# Side-chain changes in a nanobody designed against a BrnT family toxin

The target was a BrnT family toxin from Archaea: MPDWKNIKLLYGDNTLDHIARHRVSLSEVHNVFDGFFIPYRINVNGALRYFVLGESYGRVLVVILEPSGTNEMLLITAFDAPDSKKKLYRGKLKSE

The starting nanobody, numbered sequentially like the target: QVQLQESGGGLVQAGGSLRLSCAASGNIAGIGGYGWYRQAPGKERELVASIISDGRTNYADSVKGRFTISRDNAKNTVYLQMNSLKPEDTAVYYCAAAFGVRPRRREYSESSYDYWGQGTQVTVSS

Predicted starting complex, target first:
Amino acid sequence: MPDWKNIKLLYGDNTLDHIARHRVSLSEVHNVFDGFFIPYRINVNGALRYFVLGESYGRVLVVILEPSGTNEMLLITAFDAPDSKKKLYRGKLKSE
Amino acid sequence: QVQLQESGGGLVQAGGSLRLSCAASGNIAGIGGYGWYRQAPGKERELVASIISDGRTNYADSVKGRFTISRDNAKNTVYLQMNSLKPEDTAVYYCAAAFGVRPRRREYSESSYDYWGQGTQVTVSS
């Protein structure tokens, strides 16, 4: 289980360009991990990934990570959460 | 899906000790904290102890100095060491897990706990 408070995000320029096409900045990705976030373990074609639901100043985002070492996470993509996931996140945040 | 299974409850004489265990399984990656709650007959459920992902612990005043919460990350298990037990500690003890990571919170409210075990009976006789 990852130590979510001490994860190290790994990324290259191609990844930053990719998330920029979703209008997501690296700063917004970092903001997800500074607030309330919900990681889900997912399997993509036999590979472990994390689907992380969080926010940057009210903007609900999905961040997709792939583990690549001890507490190291490769940033795969980030995008606006679909409406069902926004409702889930906001509902859980509200009960906080 | 997260499943929590408590064990270690039973009958003990006043002044004695018990250690409760809570084994977590399933999609546990998203758990930000654990709590032990208890409910005596005719009473509302109350927080006994909690431990969050940064290791910070909280205790009810009635158990401070007697009870210790801890976790073993390798075994995905949370413990409640209960020493100097009193008849007033008699209750069903529940393990609970809060889904979601809250880096800035030092303690969670009861509504933050999404998953609950079945409970284990602790009976302290005088």
């Amino acid at each position: 289980m990852p130590d979510w408070k001490n994860i190290k995000l790994l990324y290259g320029d191609n990844t930053l360009d990719h998330i920029a096409r979703h209008r997501v900045s690296l700063s917004e990705v970092h903001n997800v991990f500074d607030g309330f976030f919900i990681p889900y373990r997912i399997n993509v074609n036999g590979a472990l990934r994390y689907f992380v639901l969080g926010e940057s100043y009210g903007r609900v985002l999905v961040v997709i990570l792939e583990p690549s070492g001890t507490n190291e996470m490769l940033l795969i993509t980030a995008f606006d959460a679909p409406d069902s996931k926004k409702k889930l996140y906001r509902g859980k945040l509200k009960s906080e | 899906q997260v499943q929590l299974q408590e064990s270690g409850g039973g009958l003990v004489q006043a002044g004695g000790s018990l250690r409760l265990s809570c084994a977590a399984s399933g999609n546990i990656a998203g758990i930000g904290g654990y709590g032990w709650y208890r409910q005596a007959p005719g009473k509302e459920r109350e927080l006994v102890a909690s431990i969050i992902s940064d290791g910070r612990t909280n205790y009810a005043d009635s158990v401070k100095g007697r009870f210790t919460i801890s976790r073993d990350n390798a075994k995905n298990t949370v413990y409640l060491q209960m020493n100097s037990l009193k008849p007033e500690d008699t209750a069903v003890y529940y393990c609970a897990a809060a889904f979601g990571v809250r880096p800035r919170r030092r303690e969670y409210s009861e509504s933050s706990y999404d998953y609950w075990g079945q409970g284990t009976q602790v009976t302290v006789s005088s």

All structures and effects on binding here were computational predictions, not measurements.

1. The first mutant was S112P, in the nanobody's CDR3. Ser112 had hydrogen-bonded to the target's Glu96 and, through its backbone, to Lys92. Our calculations indicated that the replacement disfavored complex formation. No reliable pose emerged, perhaps because proline lacks both a hydroxyl and a backbone NH.

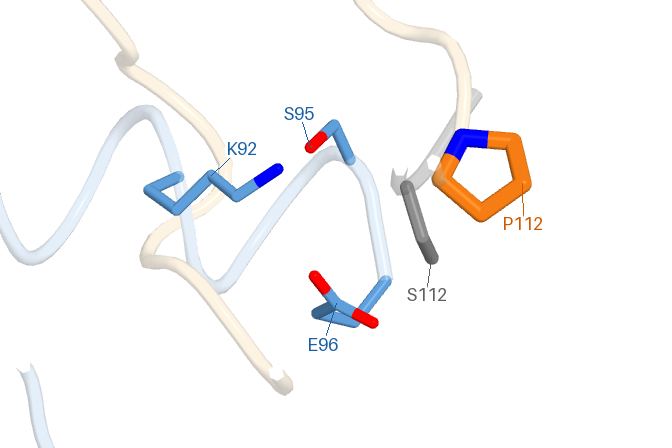
S112P overlaid on the earlier pose near Lys92, Ser95 and Glu96, with the old side chain gray, the new one orange and target residues blue. Each close-up shows one of several predicted models, with close polar atoms joined by dashes; some don't hold up in repeat predictions, and the text doesn't count them.

2. G100P replaced a CDR3 glycine that grazed the target's Phe36, Phe37 and Ile38. It was likely detrimental to binding relative to the starting design. The complex could not be modelled with confidence, and proline may have ruled out a backbone shape that glycine allowed.

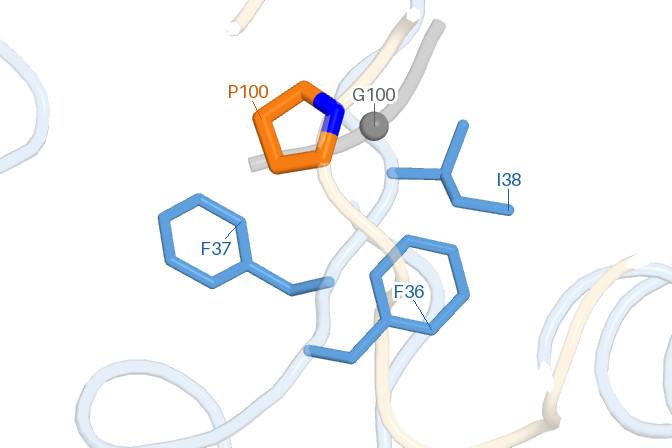
G100P overlaid on the earlier pose beside target Phe36, Phe37 and Ile38.

3. This mutant combined I28L in CDR1 with S53L in CDR2. Ile28 had brushed the target's Met1, while Ser53 had no consistent partner. Predicted binding moved neither up nor down, so neither replacement was kept. Leu28 still only brushed Met1, Leu53 rested against target Trp4, and the backbone of nanobody Pro103 gained a hydrogen bond to target Lys5. These additions apparently brought little net benefit.

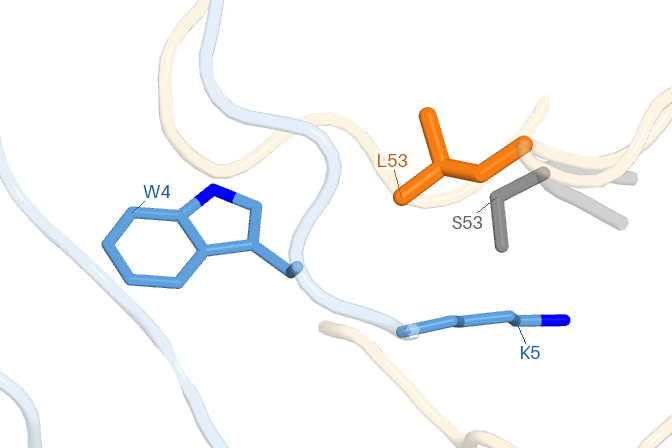
S53L with target Trp4 and Lys5.

4. N27Y changed a CDR1 asparagine in light contact with the target's Tyr40 and Arg41. The calculations indicated that it worked against complex formation. With no dependable pose, the cause was unclear, though a large ring may have fitted poorly here.

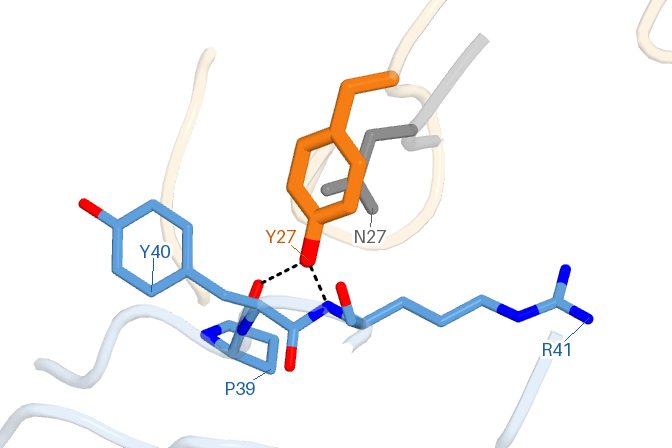
N27Y with target Pro39, Tyr40 and Arg41.

5. P103E replaced the CDR3 proline lying against the target's Gly35 and Phe37. It was expected to harm binding, and the mutant's placement was uncertain. Glutamate probably gave up a useful loop constraint while putting charge against a largely nonpolar patch.

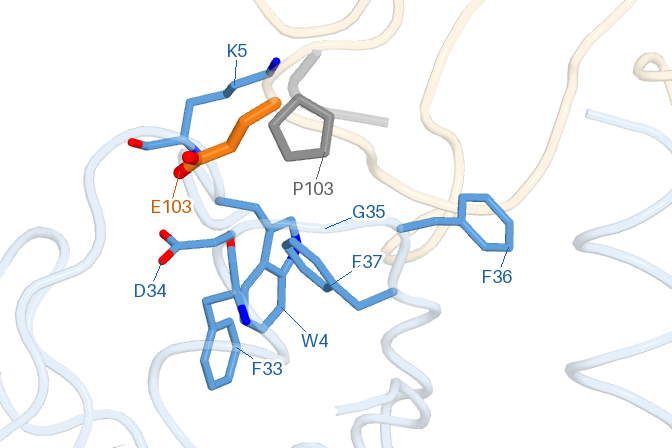
P103E with target Trp4, Lys5 and the stretch from Phe33 to Phe37.

6. D54S in CDR2 came with R102Y in CDR3. Asp54 had formed a salt bridge with the target's Lys5. Arg102 had leaned on target Phe36 and paired with Glu96, though it also lay near the like-charged Lys92. Modelled binding moved downward, leaving no trustworthy pose. Removing two salt bridges at once was a plausible cause, but the replacements could not be judged separately.

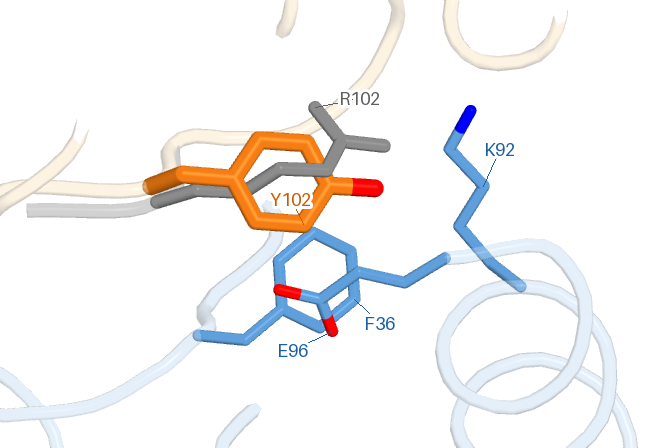
R102Y with target Phe36, Lys92 and Glu96.

7. R102K alone changed the same arginine, with its contacts to target Phe36 and Glu96. Our calculations indicated that this disfavored the complex, and again the pose was unresolved. Keeping the positive charge was not enough in the starting design, where lysine may have been unable to reproduce arginine's broader contacts.

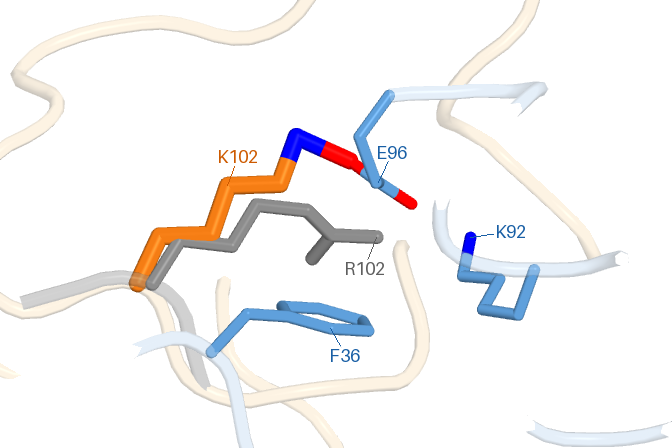
R102K with target Phe36, Lys92 and Glu96.

8. The next mutant paired I28V in CDR1 with F99L in CDR3. Ile28 had skimmed the target's Met1, and Phe99 had sat against Ile38 and Tyr40. The pair was predicted to be highly beneficial for binding, and the mutant became the best design so far. Val28 still skimmed Met1, while Leu99 kept the Ile38 contact without Tyr40. Smaller side chains may have let the loops settle better, but the contacts did not explain the gain or show which replacement supplied it.

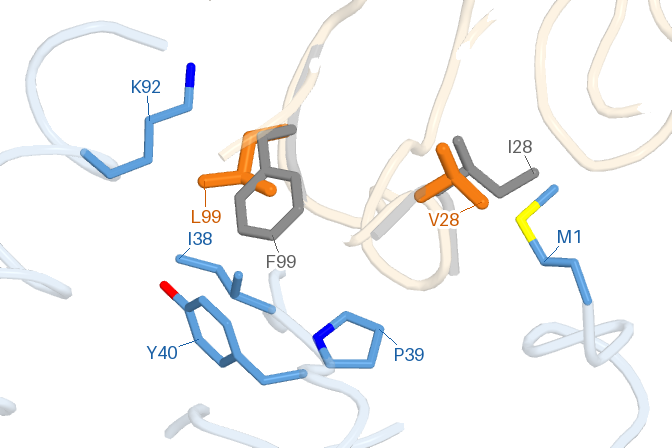
F99L and I28V with target Met1, Ile38, Pro39, Tyr40 and Lys92.

9. V101P altered a CDR3 valine nestled among the target's Trp4, Phe37 and Pro39, with a backbone-to-backbone hydrogen bond to Phe37. Per the model, binding fell sharply relative to the best design so far. No credible pose remained. Proline probably disrupted both the backbone pairing and the fit into this hydrophobic patch.

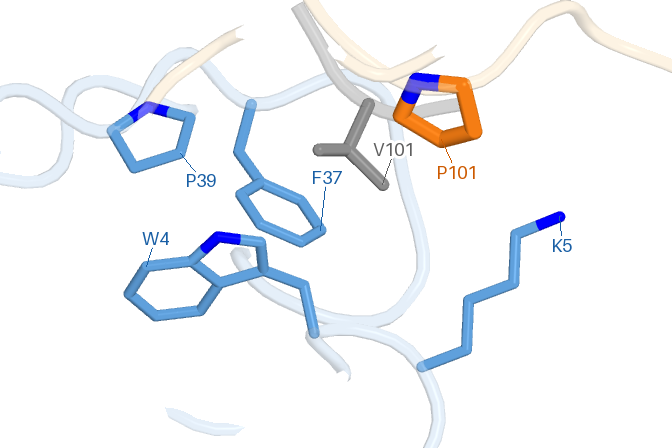
V101P overlaid on the earlier pose with target Trp4, Lys5, Phe37 and Pro39.

10. G32D replaced a CDR1 glycine that had no regular contact with the target. The calculations indicated that it strongly favored complex formation, making this the best design so far. Asp32 formed a salt bridge with target Lys5, a likely source of the gain. Elsewhere, nanobody Asn27 settled against target Arg41, Pro103 against Asp34, and the Leu99 backbone hydrogen-bonded to Lys92. Nanobody Arg102 lost both its bridge to Glu96 and its close approach to Lys92.

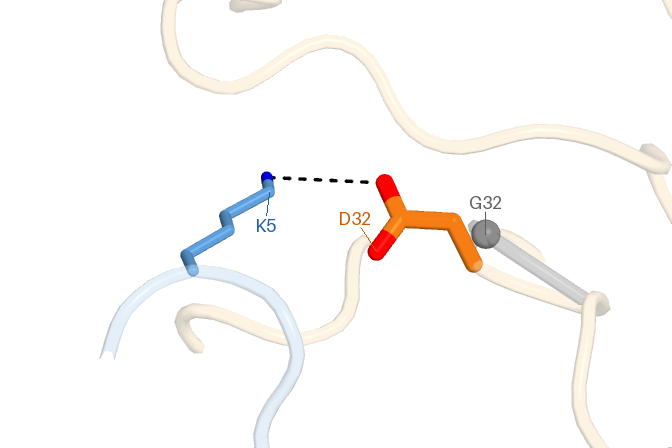
G32D with target Lys5.

11. R102K was tried again, now that Arg102 packed only against the target's Phe36. It was likely neutral for binding, and arginine stayed. Lys102 made just glancing contacts with target Lys5, Gly35, Phe36 and Glu96. With the Glu96 salt bridge already gone, there was presumably less to lose than in the starting design.

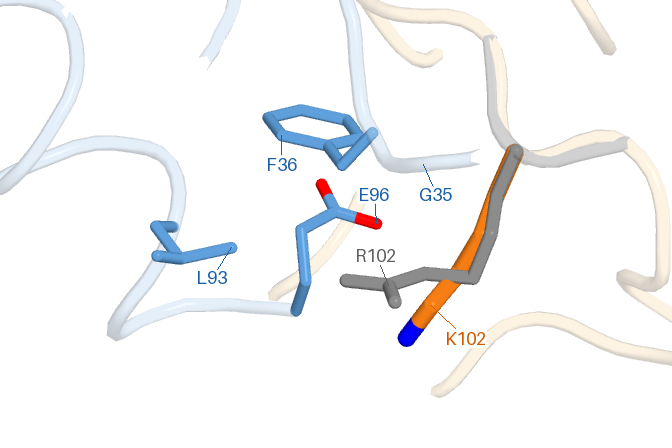
R102K with target Gly35, Phe36, Leu93 and Glu96.

12. S112N revisited the CDR3 serine, which now held only its backbone hydrogen bond to target Lys92. Predicted binding stayed about level, and the replacement was not adopted. Asn112 preserved that bond and added one to the backbone of target Ser95, while nanobody Ser111 lost its own bond there. This looked like an even trade and, alongside S112P, suggested that the backbone mattered more than the particular polar side chain.

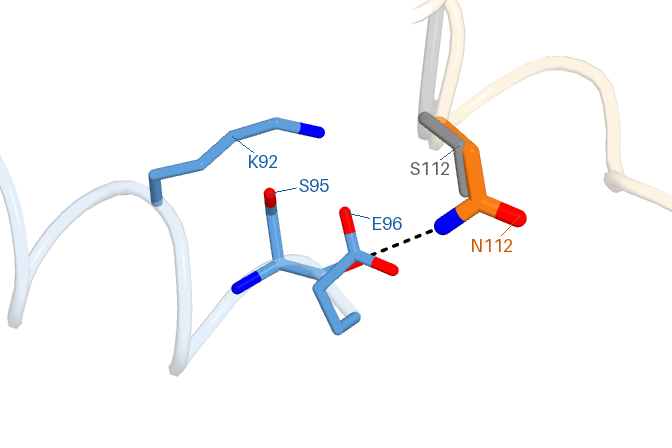
S112N with target Lys92, Ser95 and Glu96.

13. A29L in CDR1 was combined with L99F, restoring the original CDR3 residue. Ala29 had touched target Tyr50 and made a backbone hydrogen bond to Trp4, while Leu99 had touched Ile38 and made one to Lys92. Our calculations indicated that the pair strongly disfavored complex formation. Leu29 contacted target Trp4, Pro39, Tyr40, Arg41 and Tyr50, Phe99 stayed on Ile38, and nanobody Ser53 gained a bond to Lys5. However, both backbone bonds vanished, as did those from nanobody Asn27 to Arg41 and Gly30 to Pro39. Added bulk at either position may have pushed the loops out of place.

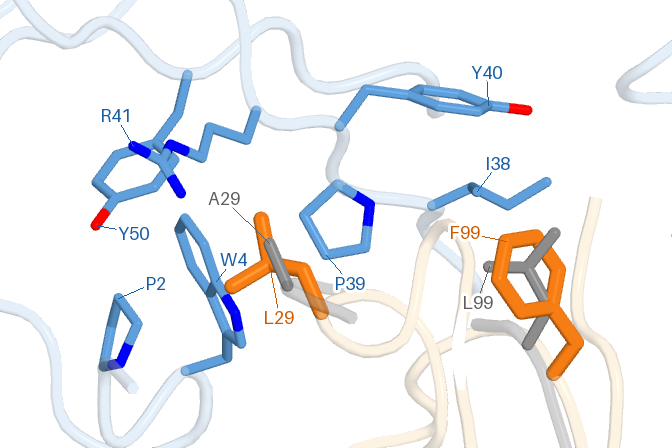
A29L and L99F with target Trp4, Ile38, Pro39, Tyr40, Arg41 and Tyr50.

14. N27R replaced the CDR1 asparagine, which by now lay against target Tyr40 and Arg41 and hydrogen-bonded to the Arg41 backbone. It was likely very detrimental to binding. Arg27 kept only Tyr40, and the nanobody also lost Ala29's contact with Tyr50 and Gly30's bond to Pro39. In CDR3, Arg102 regained target Glu96 and Arg104 bonded to Asp34, apparently without compensating. As with tyrosine, a large residue seemed unsuitable here, and repulsion from Arg41 may have added to the cost.

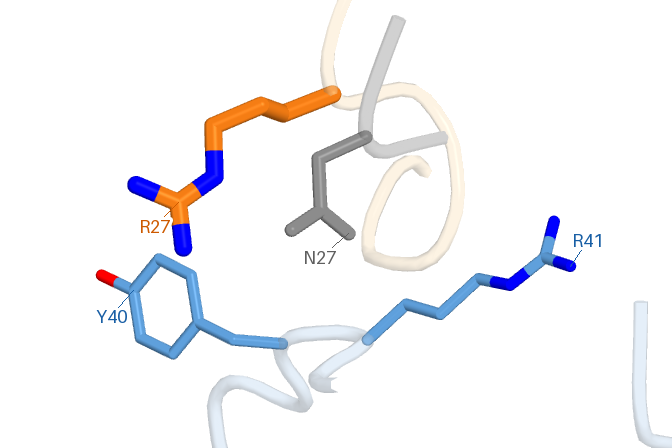
N27R with target Tyr40 and Arg41.

15. S109G removed a CDR3 side chain with no lasting target contact. Modelled binding neither rose nor fell, so serine was retained. Gly109 also found no partner, although nanobody Ser112 gained a hydrogen bond to the backbone of target Ser95. Position 109 appeared peripheral to the interface.

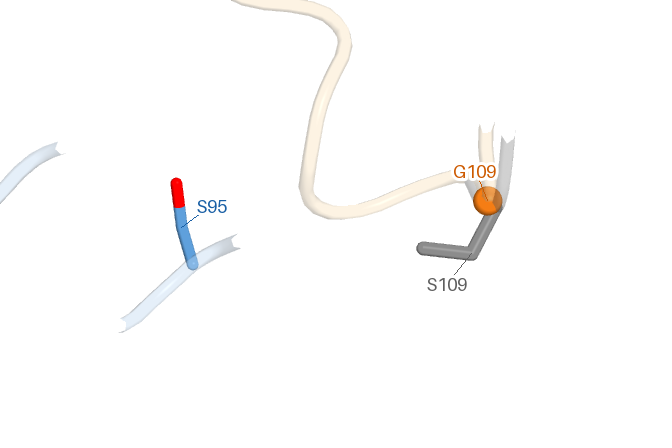
S109G with target Ser95.

16. S111T and D114W were made together in CDR3. Ser111 had hydrogen-bonded to the backbone of target Ser95, and Asp114 had formed a salt bridge with Lys92. The calculations weighed heavily against complex formation for this mutant. Thr111 kept its bond and added packing, while Trp114 lay against Lys92 and Ser95. Nanobody Leu99 also packed against Lys92, and Arg102 recovered its Glu96 bridge. Losing the charged partner for Lys92 was the likeliest explanation, although D114W was not tested alone.

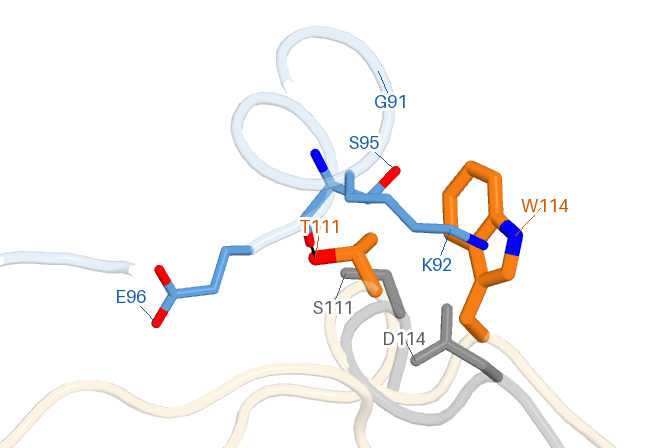
D114W and S111T with target Gly91, Lys92, Ser95 and Glu96.

17. Y34M, in CDR1, accompanied R102Y in CDR3. Tyr34 had no stable target contact, and Arg102 rested on target Phe36. The pair was predicted to benefit binding and was kept. Met34 likewise had no partner, while Tyr102 lay against both Phe36 and Glu96. Nanobody Ser53 reached target Met1, and Ser112 hydrogen-bonded to Glu96. An aromatic ring may have suited Phe36, but Met34 could have helped indirectly. Unlike the earlier R102Y mutant, this one retained Asp54 and had no Arg102 salt bridge to lose.

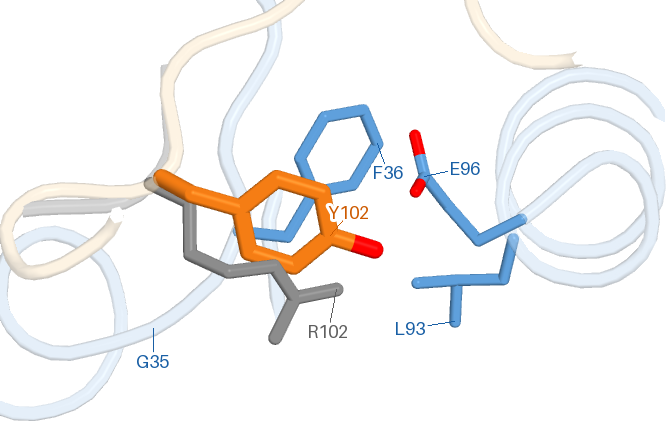
R102Y with target Gly35, Phe36, Leu93 and Glu96.

That last mutant was the best design overall, carrying I28V, G32D, Y34M, F99L and R102Y. It had a confidently modelled interface and far better predicted binding than the starting nanobody.

Its sequence was: QVQLQESGGGLVQAGGSLRLSCAASGNVAGIDGMGWYRQAPGKERELVASIISDGRTNYADSVKGRFTISRDNAKNTVYLQMNSLKPEDTAVYYCAAALGVYPRRREYSESSYDYWGQGTQVTVSS

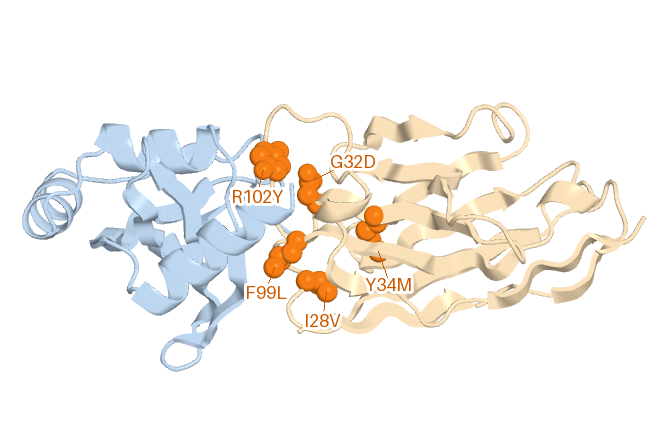
The final complex, with the target pale blue, the nanobody pale orange and side chains that differ from the start as orange spheres.

Overall, the predictions favored acidic partners for two target lysines: nanobody Asp32 and Asp54 for Lys5, and Asp114 for Lys92. G32D was the only gain traced to a single replacement. The hydrophobic part of the interface suited compact residues, with nanobody Val101 against target Trp4, Phe37 and Pro39, Pro103 against Gly35 and Phe37, and Leu99 against Ile38 and Tyr40. Tyr102 suited target Phe36 in the final design, although the preference at that position depended on the rest of the nanobody.

The predictions also favored small CDR1 residues that preserved hydrogen bonds involving the backbone: Asn27 with target Arg41, Ala29 with Trp4 and Gly30 with Pro39. Small polar residues at nanobody positions 111 and 112 suited the target's Lys92, Ser95 and Glu96. The replacements to avoid were proline at nanobody positions 100, 101 or 112, glutamate at 103 and large side chains at 27. Paired replacements also argued, less directly, against extra bulk at 29 or 99 and against removing Asp54 or Asp114. Added packing did not rescue predicted binding in mutants that gave up key backbone bonds or the salt bridge to target Lys92.